# Shaping a nanobody against a lipoyl-binding domain

A tryptophan sits in a loop of the target, a lipoyl-binding domain-containing protein, offering a broad ring to pack against and an NH that can donate a hydrogen bond. The binder is a 124-residue nanobody. Every structure and every effect on binding described here comes from computer prediction, not from experiment.

Target sequence: MKAVIENVYSPCYGKVEKLFITESSYVYEWEKLALIETIDKQKVEIKVGISGYIELLEVEEGQTITNKTRLITVRDDMLITGSD

Starting nanobody: QVQLVESGGGLVQAGDSLTLSCAASGRSISTYSMGWFRQHPGKEREFVASISSGGSRIYYADSVKGRFTISRDDVKNMVYLQMNSLKPEDTAVYYCAAHKLTRSGVITASDEYWGQGTQVTVSS

Here is the predicted structure of the unmutated complex.
Amino acid sequence: MKAVIENVYSPCYGKVEKLFITESSYVYEWEKLALIETIDKQKVEIKVGISGYIELLEVEEGQTITNKTRLITVRDDMLITGSD
Amino acid sequence: QVQLVESGGGLVQAGDSLTLSCAASGRSISTYSMGWFRQHPGKEREFVASISSGGSRIYYADSVKGRFTISRDDVKNMVYLQMNSLKPEDTAVYYCAAHKLTRSGVITASDEYWGQGTQVTVSS
């Protein structure tokens, strides 16, 4: 079974106020990923929409991001269900 | 907009089984990932189970694995949680949740919907 690498992008422009995840950990969908402060000072909490191992964490707290900024890559090395 | 209504909760004894139902309305859930969460008194909601659009990916929290089974019926617009071998530790308000399957791979508040919850109480 070949691993599938999925890219996870920011949904908005802003600054990463807080990160809830770390590299090399397994994440489940709905798990908190980050808190983003938008340019109009609203707080947007984003959650992971796919389960798997984090291959790369490409942003850090304080970093300015756009809707083209990749936040993480997730490796799903199985298509079968897992557990947390 | 999707509305979710949970049912099937109640008071049971340790070792009993319950089936929770989540009725969805407003839109078909066929393109949504569906899940169950629970909230113990004074604590944050915790993940229980999820099932992807199409049903090919199913996940369980370790605390319920082997005892709980999530399923979906996209024709009836229903999601179920079969809870077997219930323990007092399973006592919680159980919430049905849905999120839109997106290409960005993230969920924001505008992408997720929650039911109002159903109480499950397991006495020893």

Numbering is sequential along each chain, not by an antibody scheme. The tryptophan is target W30; residues not marked as the target's belong to the nanobody. Each mutant is compared with the parent, the best design so far.

## I58L + A98G + I107V

In CDR2, I58 rests on target T81. In CDR3, A98 grazes target W30, while I107 packs against target W30, K47, V48 and G49 and pairs its backbone with that lysine's.

The mutant ranks lower and has no reliable modelled pose. Shortening I107 may loosen a snug fit, though the other mutations could contribute.

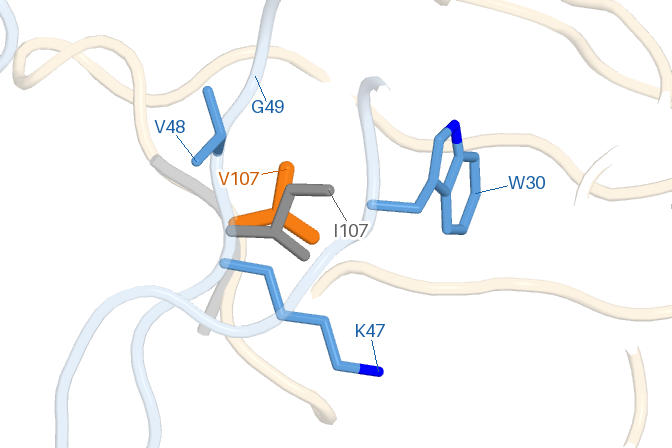
I107V near target W30, K47, V48 and G49, with the old side chain gray, the new one orange and target residues blue. The close-ups each come from a single predicted structure, whose polar contacts are dashed; the description keeps to bonds found in a majority of the models.

## I58P + E112R

I58 touches target T81, and E112 in CDR3 forms a salt bridge with target K47.

The pair is predicted to be strongly deleterious, leaving the placement uncertain. Arginine could repel the lysine, and proline could distort the CDR2 backbone.

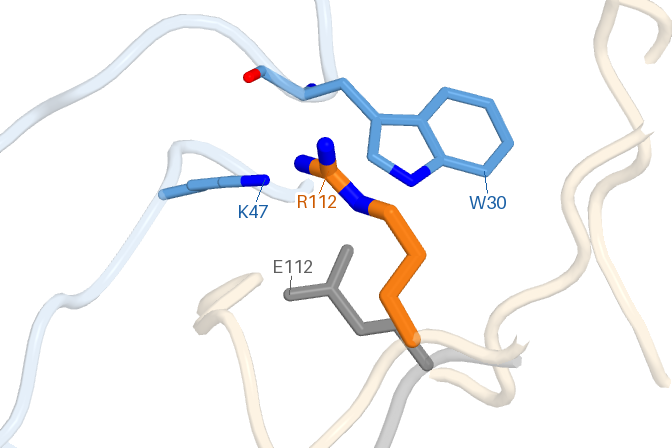
E112R, overlaid on the parent's pose, with target W30 and K47.

## R57D + A98V + S104N

R57 in CDR2 makes a salt bridge with target D76, and A98 brushes target W30. S104 in CDR3 shares a backbone hydrogen bond with target Y9.

Predicted binding diminishes sharply, and no dependable complex emerges. One plausible cause is that D57 confronts target D76 with another negative charge.

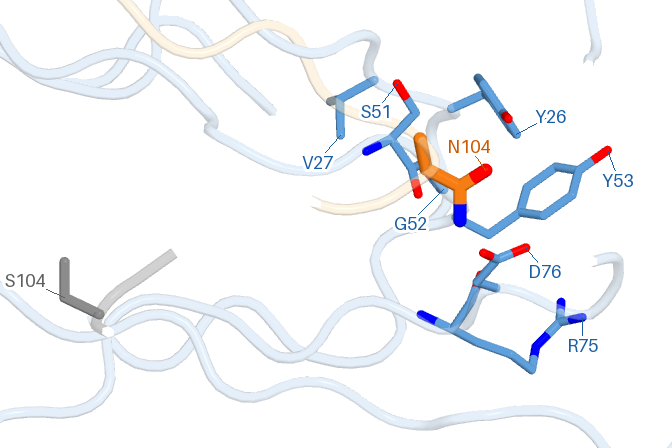
S104N, overlaid on the parent's pose, with target Y26, S51 and D76 among the residues drawn.

## S50V + S52R + G105Y

In CDR2, S50 hydrogen-bonds to target E29, while S52 has no lasting contact. G105 in CDR3 makes a backbone hydrogen bond with target G49.

This mutant ranks higher and becomes the parent. V50 packs on target W30, and R52 forms a salt bridge with target E29. Y105 keeps the backbone bond and lays its ring against target E6 and I50. Together these gains presumably outweigh the lost serine bond and I107's lost contact with target V48.

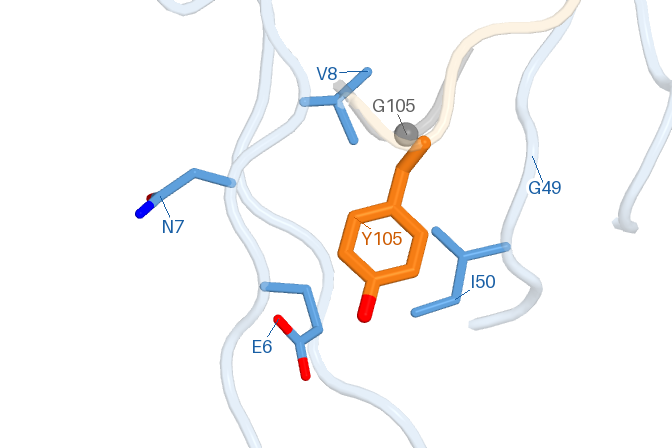
G105Y with target E6, N7, V8, G49 and I50.

## S33R + G35D + R57K

In CDR1, S33 hydrogen-bonds to target E29 and G35 lies just within reach of target W30. R57 pairs with target D76 and leans on target G82.

The mutant ranks much lower, without a trustworthy pose. Lysine preserves the charge at 57, so suspicion falls more on the larger, charged CDR1 residues, which may not fit.

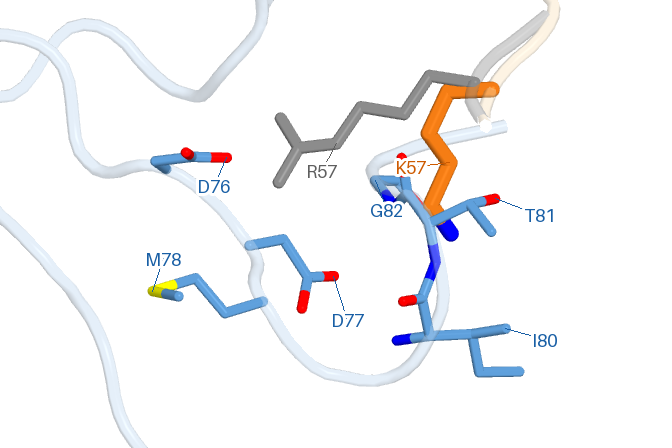
R57K, overlaid on the parent's pose, near target D76, D77 and G82.

## Y59D + I107E + E112H

Y59 in CDR2 packs against target Y28 and S51, and I107 against target W30, K47 and G49. E112 hydrogen-bonds to target W30 besides bridging to target K47.

These mutations are predicted to diminish binding greatly, and the docking becomes uncertain. Burying a carboxylate at 107 is probably costly, as may be losing the ring at 59 and the glutamate at 112.

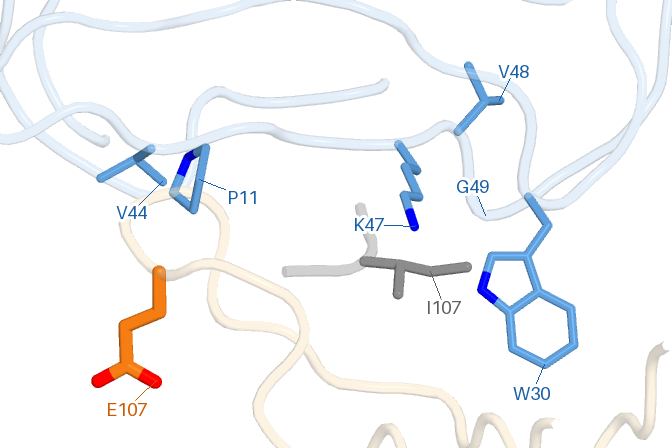
I107E, overlaid on the parent's pose, near target W30, K47, V48 and G49.

## S33Y + R57F + A97G

S33 bonds to target E29, R57 contacts target D76 and G82, and A97 in CDR3 packs on target W30.

The prediction is strongly deleterious, with no credible pose. Any of the three could be responsible: tyrosine may crowd position 33, phenylalanine cannot form a salt bridge, and glycine withdraws a methyl group from the tryptophan.

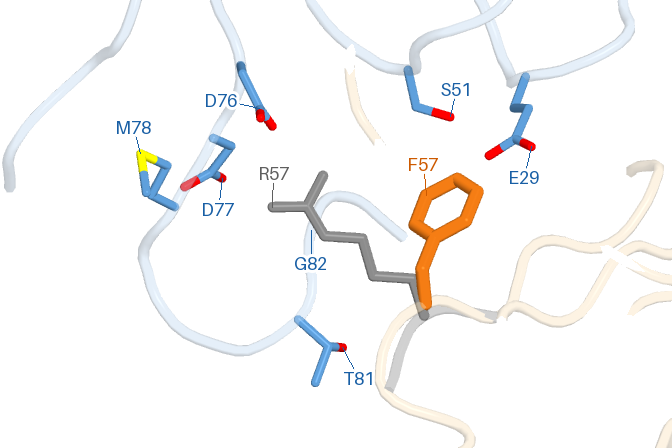
R57F, overlaid on the parent's pose, near target D76, D77 and G82.

## Y59M + L101V + Y105W

Y59 lies against target Y28 and S51, and L101 in CDR3 against target G49. Y105 covers target E6 and I50.

The combination is predicted to be neutral, so the parent stays. M59 touches target Y26, Y28 and L79. W105 preserves the tyrosine's contacts and adds a hydrogen bond to target E6, and I107 regains target V48, but V101 loses steady contact. Gains and losses may cancel.

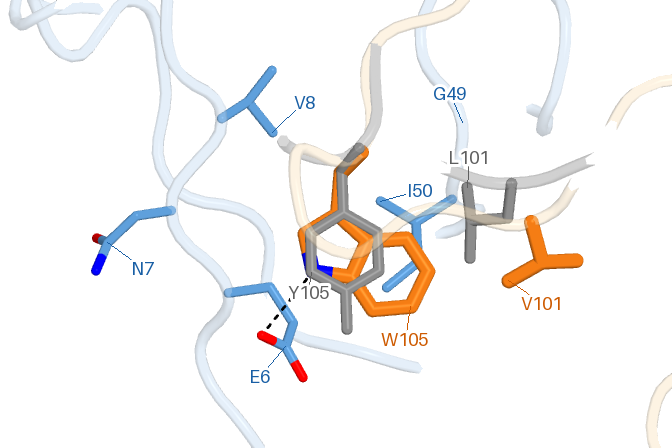
Y105W and L101V with target E6, N7, V8, G49 and I50.

## V50P + Y59K + Y105D

V50 packs on target W30, Y59 on target Y28 and S51, and Y105 on target E6 and I50.

The mutant ranks below the parent. P50 only skims the tryptophan, K59 retains just target Y28, and D105 brings a negative charge close to target E6. R52 gains a bond to the backbone of target G49, but L101, S104 and E112 each lose a contact. Repulsion and thinner packing are likely causes.

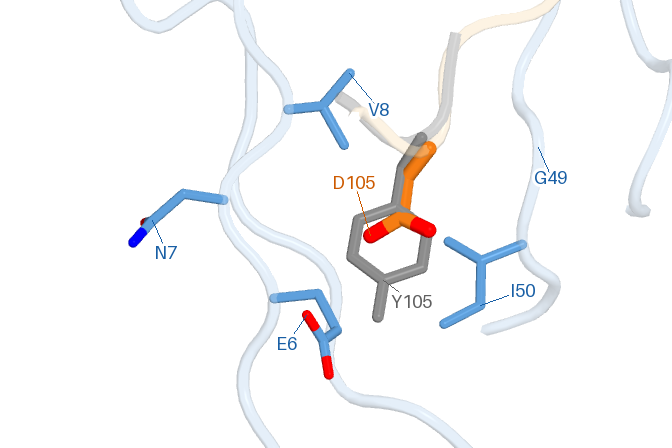
Y105D with target E6, N7, V8, G49 and I50.

## S33N + G35R + I107P

S33 bonds to target E29, and G35 is at the edge of target W30. I107 supplies both packing and a backbone bond with target K47.

A large drop in binding is predicted, and the pose is unresolved. Proline has no backbone NH and may disrupt the pairing at 107, while arginine may be too bulky for position 35.

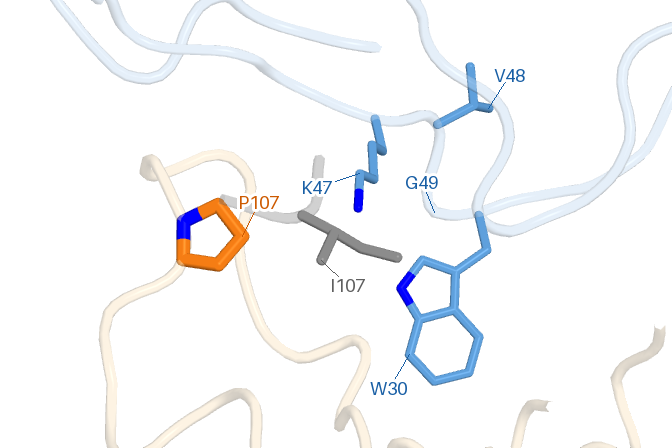
I107P, overlaid on the parent's pose, with target W30, K47, V48 and G49.

## Y59H + S104N

Y59 touches target Y28 and S51, and the backbone of S104 bonds with that of target Y9.

The pair is predicted to boost binding and is carried forward. H59 keeps only target Y28, and N104 lightly touches target N7, V8 and Y9. These sparser contacts do not explain the gain. They do come with a lesson: S104N can be accommodated, so its earlier setback more likely reflects R57D or A98V.

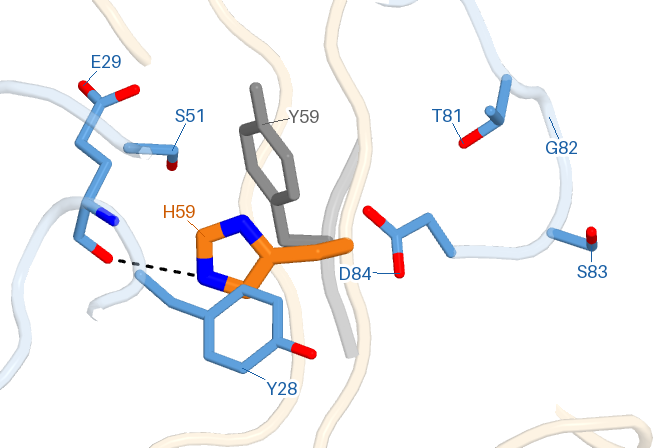
Y59H with nearby target residues including Y28, E29 and S51.

## V50S + R57K + I58T

V50 sits on target W30. R57 now bridges to target D76 and D77 and packs on target M78, while I58 grazes target G82 and D84.

This set is predicted to be deleterious. S50 scarcely reaches target E29, K57 keeps only target D76, and T58 brushes target T81. Framework F47 picks up target Y28, but this apparently cannot offset the losses at 50 and 57.

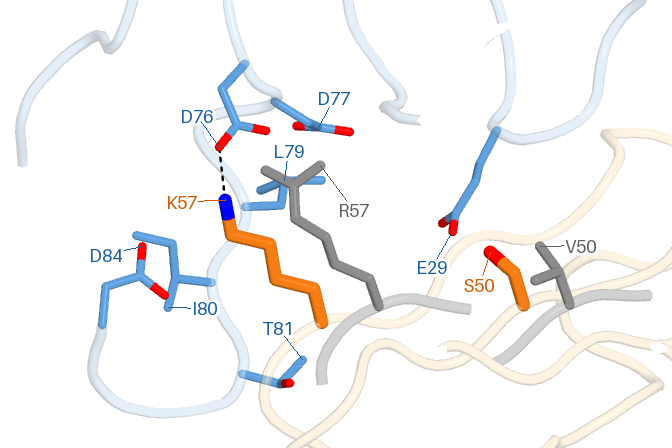
R57K and V50S near target E29, D76 and D77.

## S56I + R57K + N104P

S56 in CDR2 has no persistent contact, R57 engages target D76, D77 and M78, and N104 skims target N7, V8 and Y9.

The mutant ranks above the parent and replaces it. I56 packs on target I80. K57 bridges to both aspartates and hydrogen-bonds to target Y26 and S51. P104 packs on target Y9, with the backbone bond restored, and may stiffen CDR3.

Elsewhere, R52 switches from target E29 to D76, and H99 and L101 gain packing, while framework E44 loses target K32 and V106 loses target I46. R57K also appeared in lower-ranking mutants, so its value probably depends on its companions.

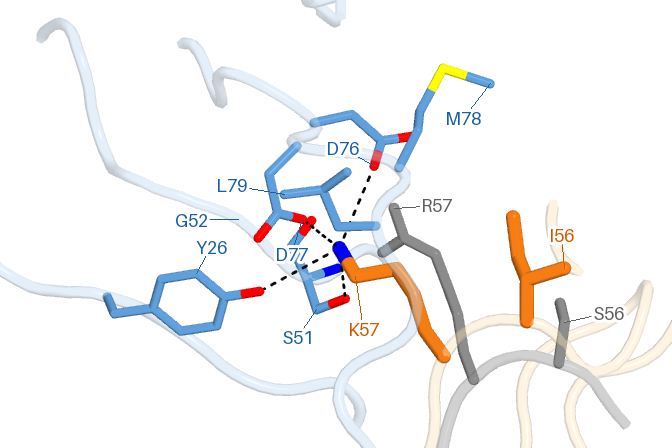
R57K and S56I near target Y26, S51, D76 and D77.

## R103S + D111N

Neither R103 nor D111, both in CDR3, holds a steady contact with the target.

The mutations are predicted to be beneficial, giving a new parent. The replacements make no stable contact either. Y105 gains packing on target G49 and T108 on target I46, while E112 loses its salt bridge with target K47. The effect may be indirect, through the shape of the loop.

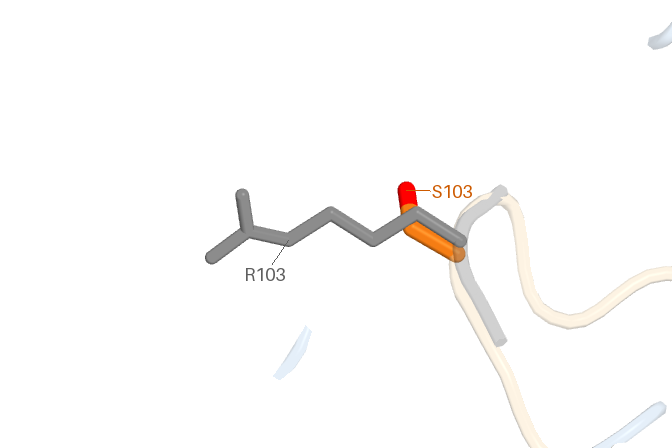
R103S, with no target residue close enough to be drawn.

## A98R + P104A + I107M

A98 borders target W30, P104 holds target Y9, and I107 nestles among target W30, K47, V48 and G49.

The mutant ranks far lower and cannot be placed reliably. Arginine may overfill position 98, while alanine and methionine could leave the loop less firmly shaped.

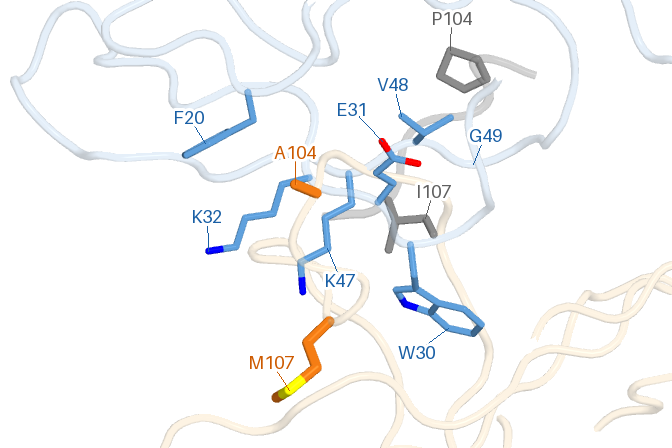
I107M and P104A, overlaid on the parent's pose, near target W30, K47, V48 and G49.

## I56S + H59Y

These reversions replace I56, which packs on target I80, and H59, which packs on target Y28.

Predicted binding is essentially unchanged, and the parent is retained. S56 touches target M78. Y59 keeps target Y28 and both packs on target E29 and bonds to its backbone, while V50 loses contact with that glutamate. Either both positions are tolerant or the effects offset each other.

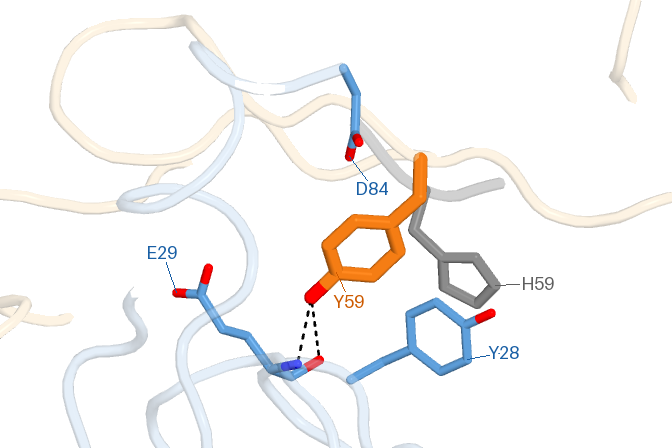
H59Y with target Y28, E29 and D84.

## P104S + Y105G

P104 packs on target Y9, and Y105 on target E6, G49 and I50; each also makes a backbone bond.

Restoring the starting residues is predicted to diminish binding severely. S104 keeps the proline's contacts, but G105 retains only its backbone bond with target G49. Regained salt bridges from E44 and R52 do not rescue the mutant. Losing the ring is the likeliest cause, although extra loop flexibility may contribute.

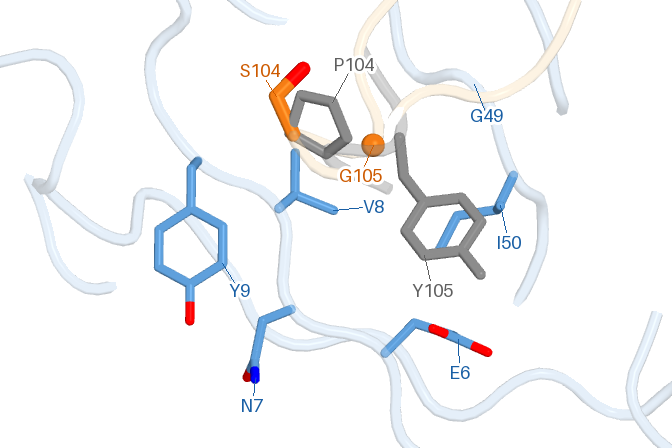
Y105G and P104S with target E6, N7, V8, Y9, G49 and I50.

## H59E + E112I

H59 rests on target Y28, and E112 hydrogen-bonds to target W30.

This pair ranks far below the parent. E59 still touches target Y28, but I112 merely grazes the tryptophan and cannot accept its hydrogen bond. H99 and V50 both lose target E29, and Y105 loses packing on target G49. The missing bonds, and perhaps an added acid near an acidic surface, could explain the drop.

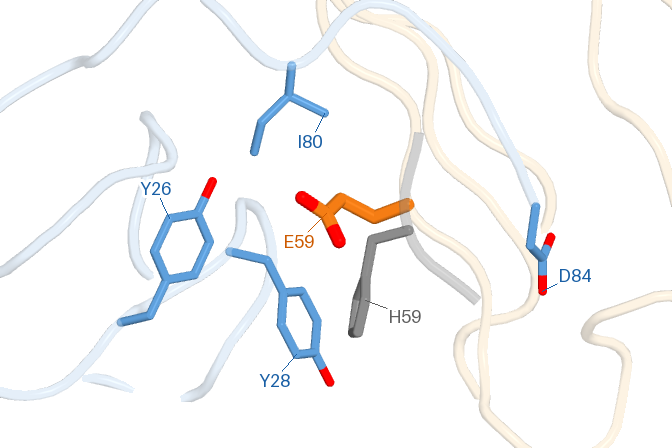
H59E with target Y26, Y28, I80 and D84.

## The resulting design

The best design is the parent established by R103S + D111N. Relative to the start, it carries S50V + S52R + S56I + R57K + Y59H + R103S + S104P + G105Y + D111N. It ranks far higher, and its interface is predicted with confidence.

Final nanobody: QVQLVESGGGLVQAGDSLTLSCAASGRSISTYSMGWFRQHPGKEREFVAVIRSGGIKIHYADSVKGRFTISRDDVKNMVYLQMNSLKPEDTAVYYCAAHKLTSPYVITASNEYWGQGTQVTVSS

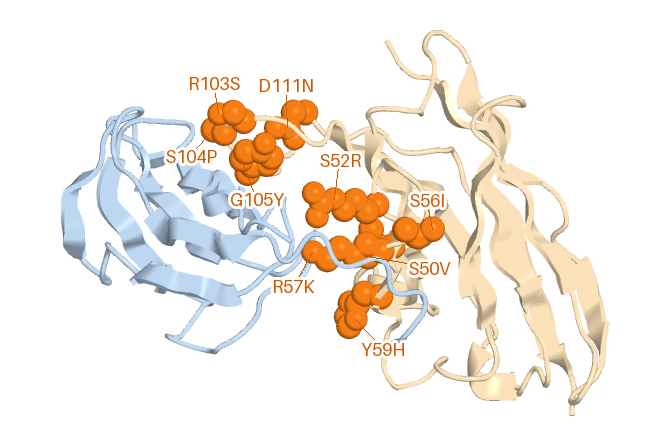
The whole final complex, with the target pale blue, the nanobody pale orange and side chains that differ from the start as orange spheres.

## What this target wants

Since mutations came in groups, preferences at single positions are inferences. The predictions favor surrounding target W30 with packing from F37, V50, A97, H99 and I107, plus a hydrogen bond from E112. S33 and H99 provide polar partners for target E29. Every mutant altering position 33, 35, 98, 107 or 112 ranks lower, which argues for keeping the first three small, isoleucine at 107 and glutamate at 112.

Along CDR3, the predictions favor backbone pairing from positions 104, 105 and 107 to target Y9, G49 and K47. Proline suits 104, and an aromatic ring at 105 covers target E6 and I50. In CDR2, they favor positive charges at 52 and 57 facing the acidic patch of target D76 and D77, with histidine, tyrosine or possibly methionine at 59 against target Y28.

The changes they disfavor are acids at 57, 59, 105 or 107, glycine at 105, and bulky or charged replacements for the small residues beside the tryptophan.